Editing a nanobody against ribosomal protein bS16

The starting design is a 123-residue nanobody with no reliably predicted position on its target, the small ribosomal subunit protein bS16 of Buchnera aphidicola subsp. Baizongia pistaciae. Every structure and binding outcome described here is computed rather than measured.

Target sequence: MVKIRLVRLGAKKRPFYKIVIADSRYPRNGKFIEKIGFFKPLLSIKHPPQICINTLRITHWIKNGAIMSKRVKKLVKIHSYINKKIK

Starting nanobody: QVQLVESGGGMVQPGGSLRLSCAASGFILEYFNMHWVRRAPGKGPEWVSTIRLFGDTIYYADSVKGRFTISRDNAKNTLYLQMNSLKPEDTALYYCAKEGISLSGSGSSSLYWGQGTQVTVSS

Modelled complex:
């Protein structure tokens, strides 16, 4: 089973998340198939929150049966919503 | 288009309470960091409180901690600020503000806000 999930990273001061494609057969703390984006939730005067998603790659994996976590689904919704408004 | 309409201000005695509302239209409020900012007469803007997107983290300025509570109702697309134990120094025009999100990592921050709602605390 292939999942799309967040991997929390970061130093104490600047946590952020990678958005990754992971096979459930892999150890949870080790390998993933592909990094397809990131999410930086930090609030800063100098650094707005960032949501970066490779839409071609995430679409590919979803079409091939990858299951998104709840948090990934929400980030994808926000990304799509903002992307449509920019265009 | 983005619109923010603040309401619920008024005159109160010291120690009183008010609940401010910020009705949002043109965007899904839950998706964005939202702030309350106030401007006292003759002074620059002062940050008051923040609720992070999805409501999972809340921040307050030291001057209002324990007295003010930020919240939101996603079904009504409305942000709130419950203000208790009000002091004369809380007198200000209060704005809610929407913070933009960067998709590319190189965009600048942008804030949208309304006209504000006046809060006056007089002895």
């Amino acid at each position: 089973m292939v999942k799309i999930r967040l991997v929390r990273l970061g130093a104490k001061k600047r946590p952020f998340y990678k958005i990754v494609i992971a096979d459930s057969r892999y150890p949870r703390n080790g390998k993933f198939i592909e990094k397809i984006g990131f999410f930086k939730p930090l609030l800063s005067i100098k650094h707005p929150p960032q949501i970066c998603i490779n839409t071609l790659r995430i679409t590919h994996w979803i079409k091939n049966g990858a299951i998104m976590s709840k948090r990934v689904k929400k980030l994808v919704k926000i990304h799509s919503y903002i992307n449509k408004k920019i265009k | 288009q983005v619109q923010l309409v603040e309401s619920g201000g008024g005159m109160v005695q010291p120690g009183g309470s008010l609940r401010l509302s910020c009705a949002a239209s043109g965007f899904i409020l839950e998706y964005f960091n939202m702030h309350w900012v106030r401007r006292a007469p003759g002074k620059g803007p002062e940050w008051v409180s923040t609720i992070r997107l999805f409501g999972d983290t809340i921040y307050y300025a030291d001057s209002v901690k324990g007295r003010f509570t930020i919240s939101r109702d996603n079904a009504k697309n409305t942000l709130y600020l419950q203000m208790n134990s009000l002091k004369p120094e809380d007198t200000a025009l209060y704005y809610c503000a929407k913070e933009g999100i960067s998709l590319s990592g190189s965009g600048s921050s942008s804030l949208y806000w309304g006209q504000g709602t006046q809060v006056t605390v007089s002895s």

Residues are numbered sequentially along each chain, not by an antibody scheme. All edits are to the nanobody, whose binding loops are CDR1, CDR2 and CDR3. Each design is made from, and compared with, the best so far, called the current lead.

The first design combines L103Y and S109I in CDR3, where neither original residue has an assignable contact. Predicted binding is weaker. The two bulkier side chains leave the placement uncertain, so contacts cannot explain the loss.

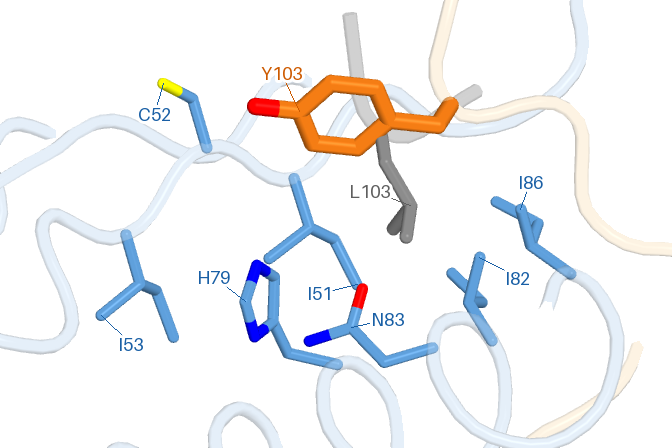
L103Y, with the old side chain in gray, the new one in orange and target residues including I51, H79 and I82 in blue. Dashes in these pictures mark polar contacts in a single prediction; the discussion ignores those that don't recur across predictions.

H35M replaces a CDR1 histidine, also without known partners, with flexible, nonpolar methionine. Predicted affinity falls. There is still no dependable pose to interpret, and the starting design remains the current lead.

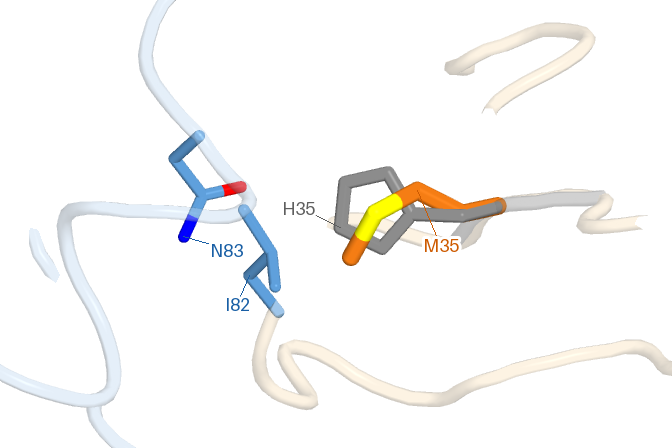
H35M with target I82 and N83, the old binder overlaid on the new pose.

The next design pairs E30D in CDR1 with S102R in CDR3, again at positions with no defined contacts. Predicted binding is stronger, and this becomes the current lead.

The nanobody now has a credible pose. Its D30 forms a salt bridge with target K74. R102 lies against target P48 and Q50, hydrogen bonds to Q50, and makes backbone-to-backbone hydrogen bonds with target P49 and I51. A charge pair on one loop and backbone pairing on another plausibly fix the orientation, though neither edit can be credited alone.

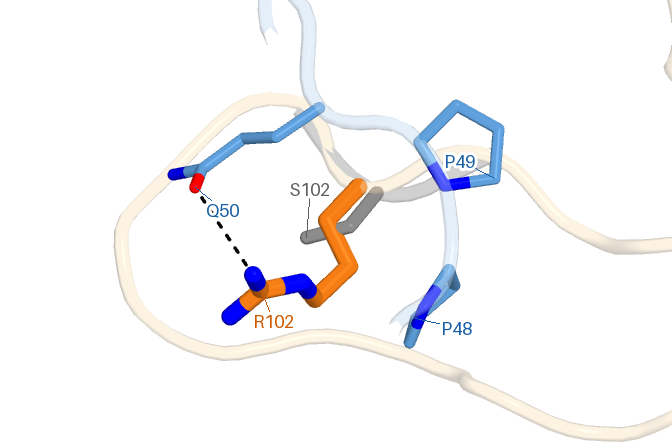
S102R beside target P48, P49 and Q50.

N33D puts a negative charge on a CDR1 residue that only grazes target L42 and P49. The edit is predicted to weaken binding greatly, and the pose becomes uncertain. Such marginal contacts do not explain so large a loss. The current lead keeps N33.

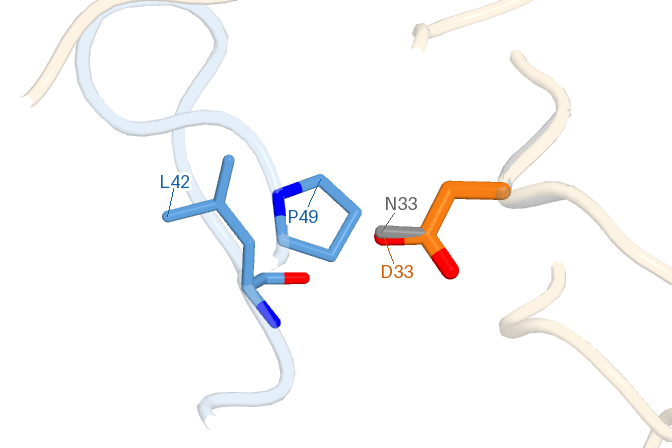
N33D overlaid on the earlier pose, with target L42 and P49.

In CDR2, G55L adds a side chain where glycine has no consistent contact. Predicted binding is essentially unchanged, and the edit is not kept. The leucine brushes target Y17 and R71, while binder F54 gains contact with target L6 and binder D56 loses its salt bridge to target R71. These changes may offset each other.

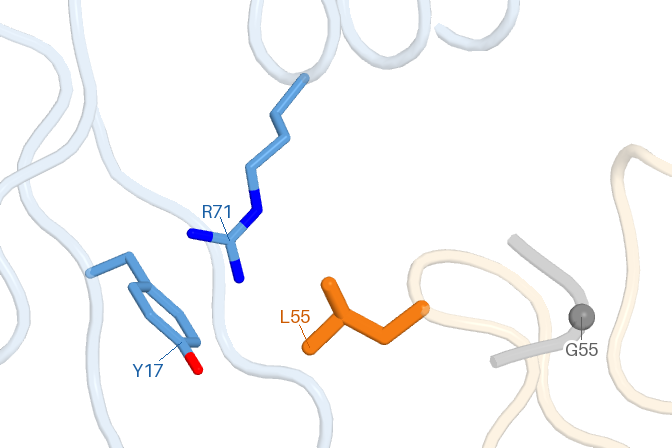
G55L with target Y17 and R71, the old binder overlaid on the new pose.

Binder L103 rests against H79, I82 and N83 on a target helix, and L103N substitutes a polar amide of similar size. Predicted binding is reduced, with no trustworthy pose remaining. The leucine stays, and its likely advantage is that it covers nonpolar surface without burying groups that need hydrogen bonds.

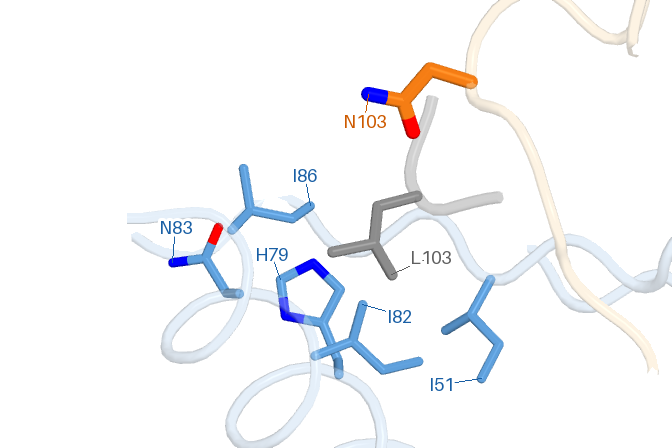
L103N overlaid on the earlier pose, near target H79, I82 and N83.

Y31V and E99L are made together. In CDR1, Y31 lies against target I78 and Y81, and in CDR3, E99 meets target P48 and P49. Predicted affinity falls sharply, and both edits are dropped. The complex can no longer be placed reliably. Valine may be too short to replace the aromatic ring, but the effect of E99L cannot be separated.

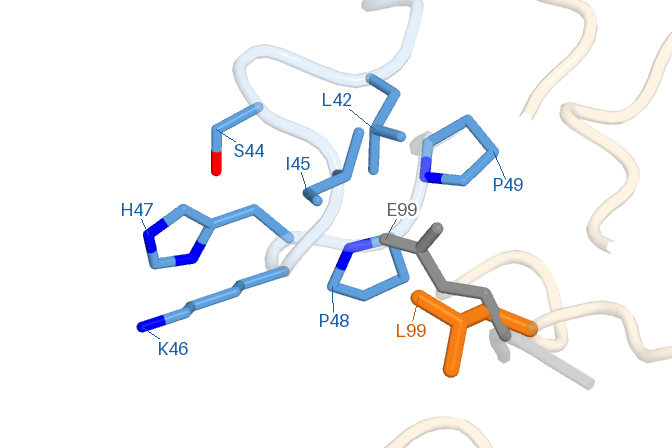
E99L among target residues including L42, I45, P48 and P49.

Another design makes two conservative edits, L103V and S109T. The leucine contacts target H79, I82 and N83, and the serine contacts target P48. Predicted binding stays about level, so the current lead stands.

V103 holds target H79 and I82 but not N83, and T109 still meets P48. Binder S104 trades a hydrogen bond to target Q50 for bonds to I51 and H79, while binder E99 loses target P48. Set beside L103N, this suggests that aliphatic character matters more than exact length at position 103.

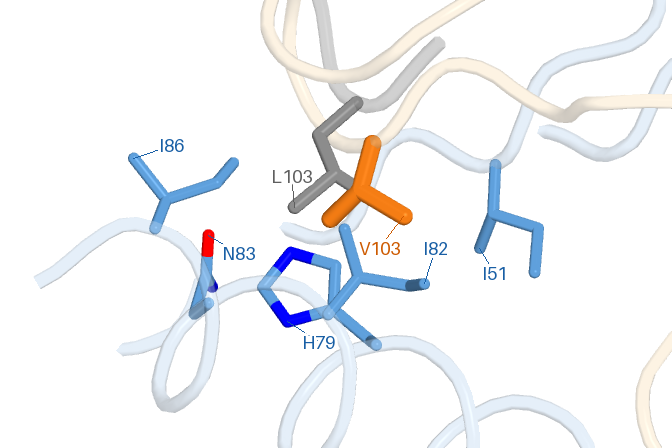
L103V with target I51, H79, I82, N83 and I86.

R52G and S109G remove two side chains, a CDR2 arginine that touches target P41 and the serine next to target P48. Predicted affinity rises, and both edits pass into the current lead.

G52 has no persistent contact and G109 only skims target P48, but binder F54 gains target L6 and binder L103 gains target I51. The gain comes despite binder R72 approaching the like charge of target K74. The glycines may let the loops settle, and losing an arginine may suit this basic target, although the pair cannot be disentangled.

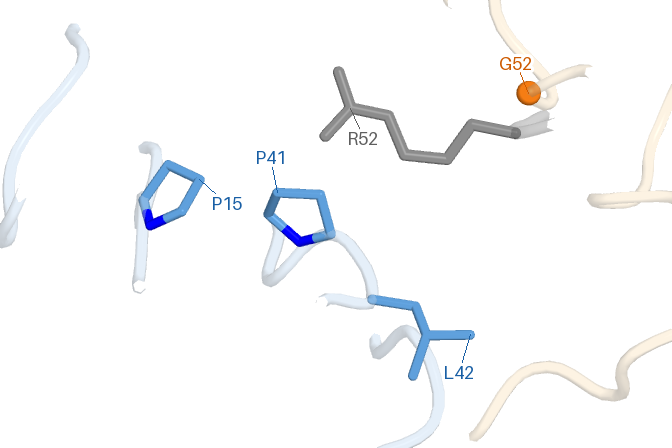
R52G near target P15, P41 and L42.

Y31K changes the tyrosine alone, which now spans target K77, I78 and Y81. Predicted binding is far weaker and the pose is no longer dependable, so Y31 is retained. Lysine would bring positive charge near target K77. Like the earlier valine, it also lacks a broad ring to cover the helix, which may be the common problem.

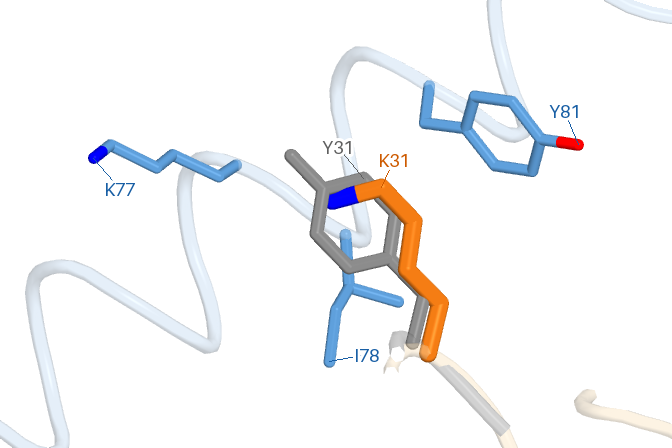
Y31K facing target K77, I78 and Y81.

N33D is now made in the current lead, where the asparagine still lies at the edge of target L42 and P49. Predicted binding is improved, and the edit is carried forward.

D33 makes the same faint contacts, while binder F54 loses target L6 and binder E99 loses target P49. None of this explains the gain. The same edit was strongly unfavorable before R52G and S109G, so its effect depends on the surrounding sequence, perhaps through the shapes the loops can adopt.

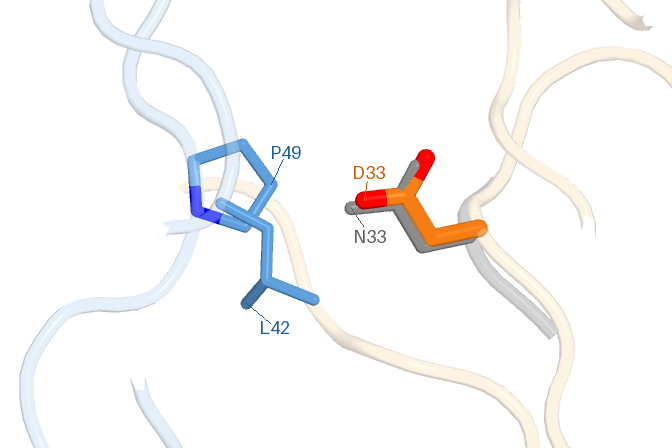
N33D beside target L42 and P49.

G107L enlarges a CDR3 glycine that makes no lasting contact with the target. The design is far inferior by the score and has no reliable placement, so the glycine stays. The loop may need a backbone conformation that glycine allows, or may simply lack room for leucine.

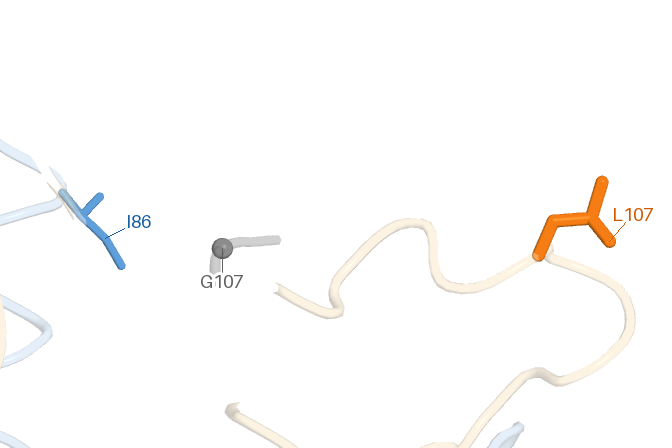
G107L overlaid on the earlier pose, with target I86.

Binder E99 at this stage leans on target L42. E99Q removes its charge while nearly preserving its shape. The edit is predicted to strengthen binding and joins the current lead. Q99 reaches target P48 and P49 as well as L42, and binder H35 gains contact with target I45. A neutral amide is probably easier to bury against this nonpolar loop than a carboxylate, which holds water tightly.

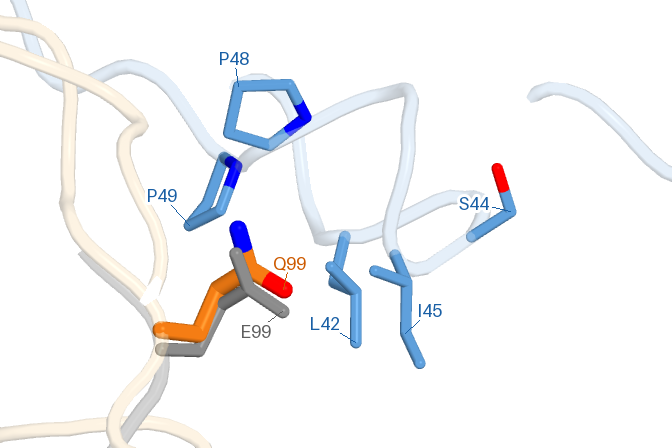
E99Q with target L42, S44, I45, P48 and P49.

D30Q and I101Y come next. Binder D30 has a salt bridge and a backbone hydrogen bond to target K74, while I101 in CDR3 sits among target P49, I51 and I82. Predicted binding is reduced, and neither edit is kept.

Q30 preserves the hydrogen bond but not the salt bridge. Y101 adds target I78 to its contacts, yet binder R102 loses its backbone bond to target I51, and binder L103 loses target H79. The missing charge, displacement of CDR3 by the larger ring, or both could be responsible.

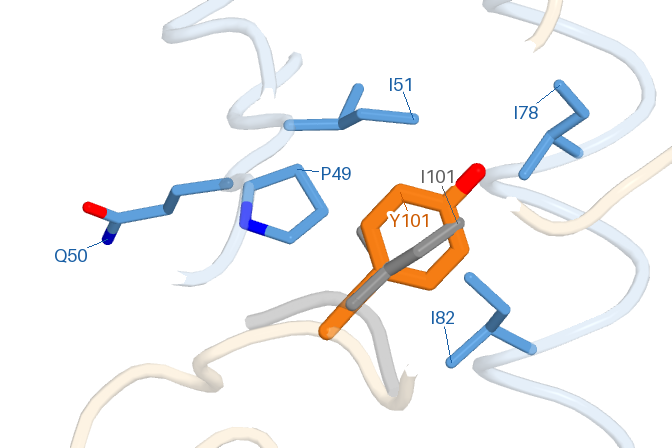
I101Y among target P49, Q50, I51, I78 and I82.

F32G removes a CDR1 ring that lies against target Y81 and I82. Predicted affinity falls steeply, leaving no well-defined pose, and F32 is retained. Glycine probably both uncovers this hydrophobic patch and loosens the loop.

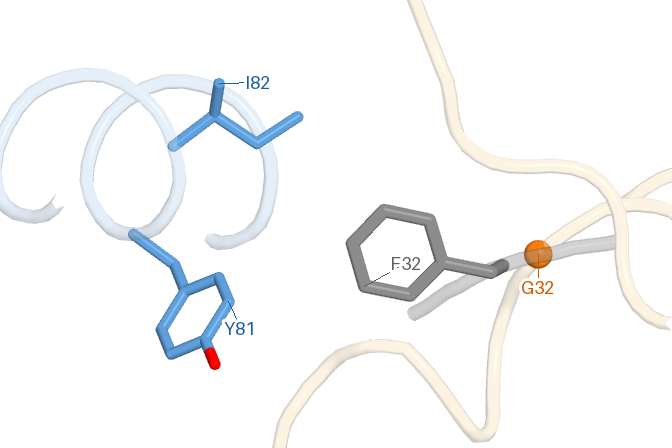
F32G next to target Y81 and I82.

L53M alters a CDR2 leucine that contacts target F39 and makes a backbone hydrogen bond to target K74. Predicted binding is about the same. Methionine maintains both interactions and also reaches target P49, which suggests that either hydrophobic side chain serves. The current lead keeps leucine.

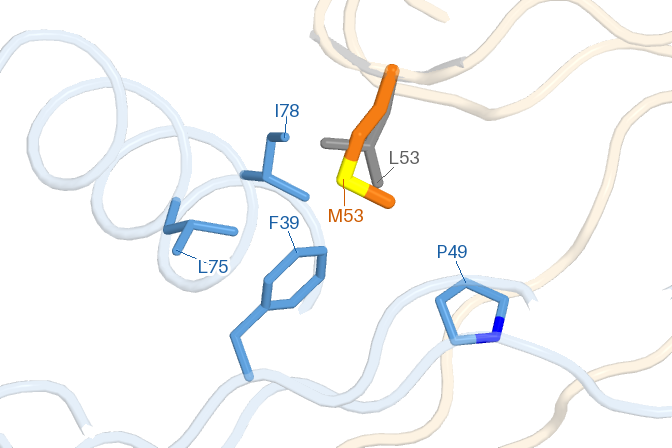
L53M with target F39, P49, L75 and I78.

G26W and L111W introduce two tryptophans. G26 in CDR1 makes a backbone hydrogen bond to target K85, and L111 in CDR3 touches target I45. Predicted binding is much weaker, and the pair is discarded.

Both contacts survive, but binder H35 loses target I45 and binder Q99 loses target L42. The added bulk may disturb the fit around this target loop, although neither tryptophan can be singled out.

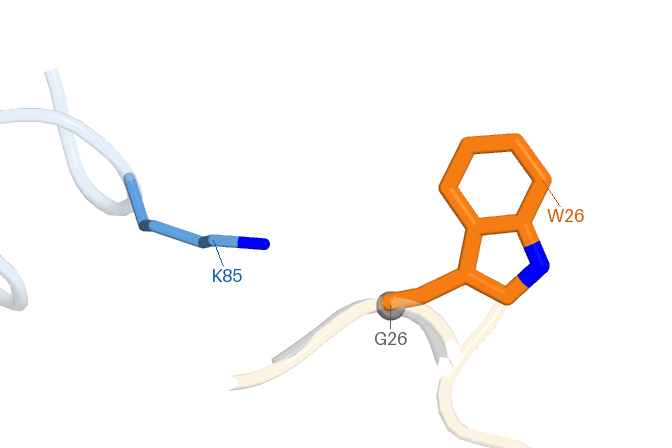
G26W beside target K85.

The best design overall carries E30D, N33D, R52G, E99Q, S102R and S109G. Its predicted binding is far stronger than that of the starting design, and its interface is modelled with confidence.

Final nanobody: QVQLVESGGGMVQPGGSLRLSCAASGFILDYFDMHWVRRAPGKGPEWVSTIGLFGDTIYYADSVKGRFTISRDNAKNTLYLQMNSLKPEDTALYYCAKQGIRLSGSGSGSLYWGQGTQVTVSS

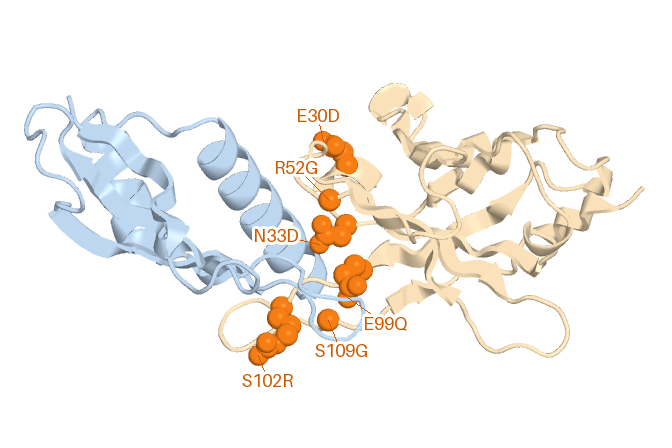
The whole final complex, with the target pale blue, the binder pale orange and side chains that differ from the start as orange spheres.

The predictions favor a binder that covers the target's helical surface from R71 to K85 and the neighboring stretch from L42 to I51. On the helix, they favor aromatic rings at binder positions 31 and 32, around target I78, Y81 and I82, and an aliphatic residue at 103 against target H79 and I82. Hydrophobic binder residues 53 and 54 cover target F39, while acids at 30 and 56 pair with target K74 and R71.

Along the neighboring stretch, the preferred design pairs the backbone of binder R102 and S104 with the target's around P49 and I51, with binder I101 alongside. Neutral glutamine at 99 suits target L42 and the two prolines, and binder H35, framework W47 and L111 gather around target I45. Aspartate at binder position 33 is favored only in the background with glycines at 52 and 109.

The predictions argue against removing the rings at 31 and 32, making 103 polar, or putting leucine in place of G107. Less certainly, because those edits come in pairs, they also disfavor neutralizing D30 and adding large aromatic side chains at binder positions 26, 101 and 111.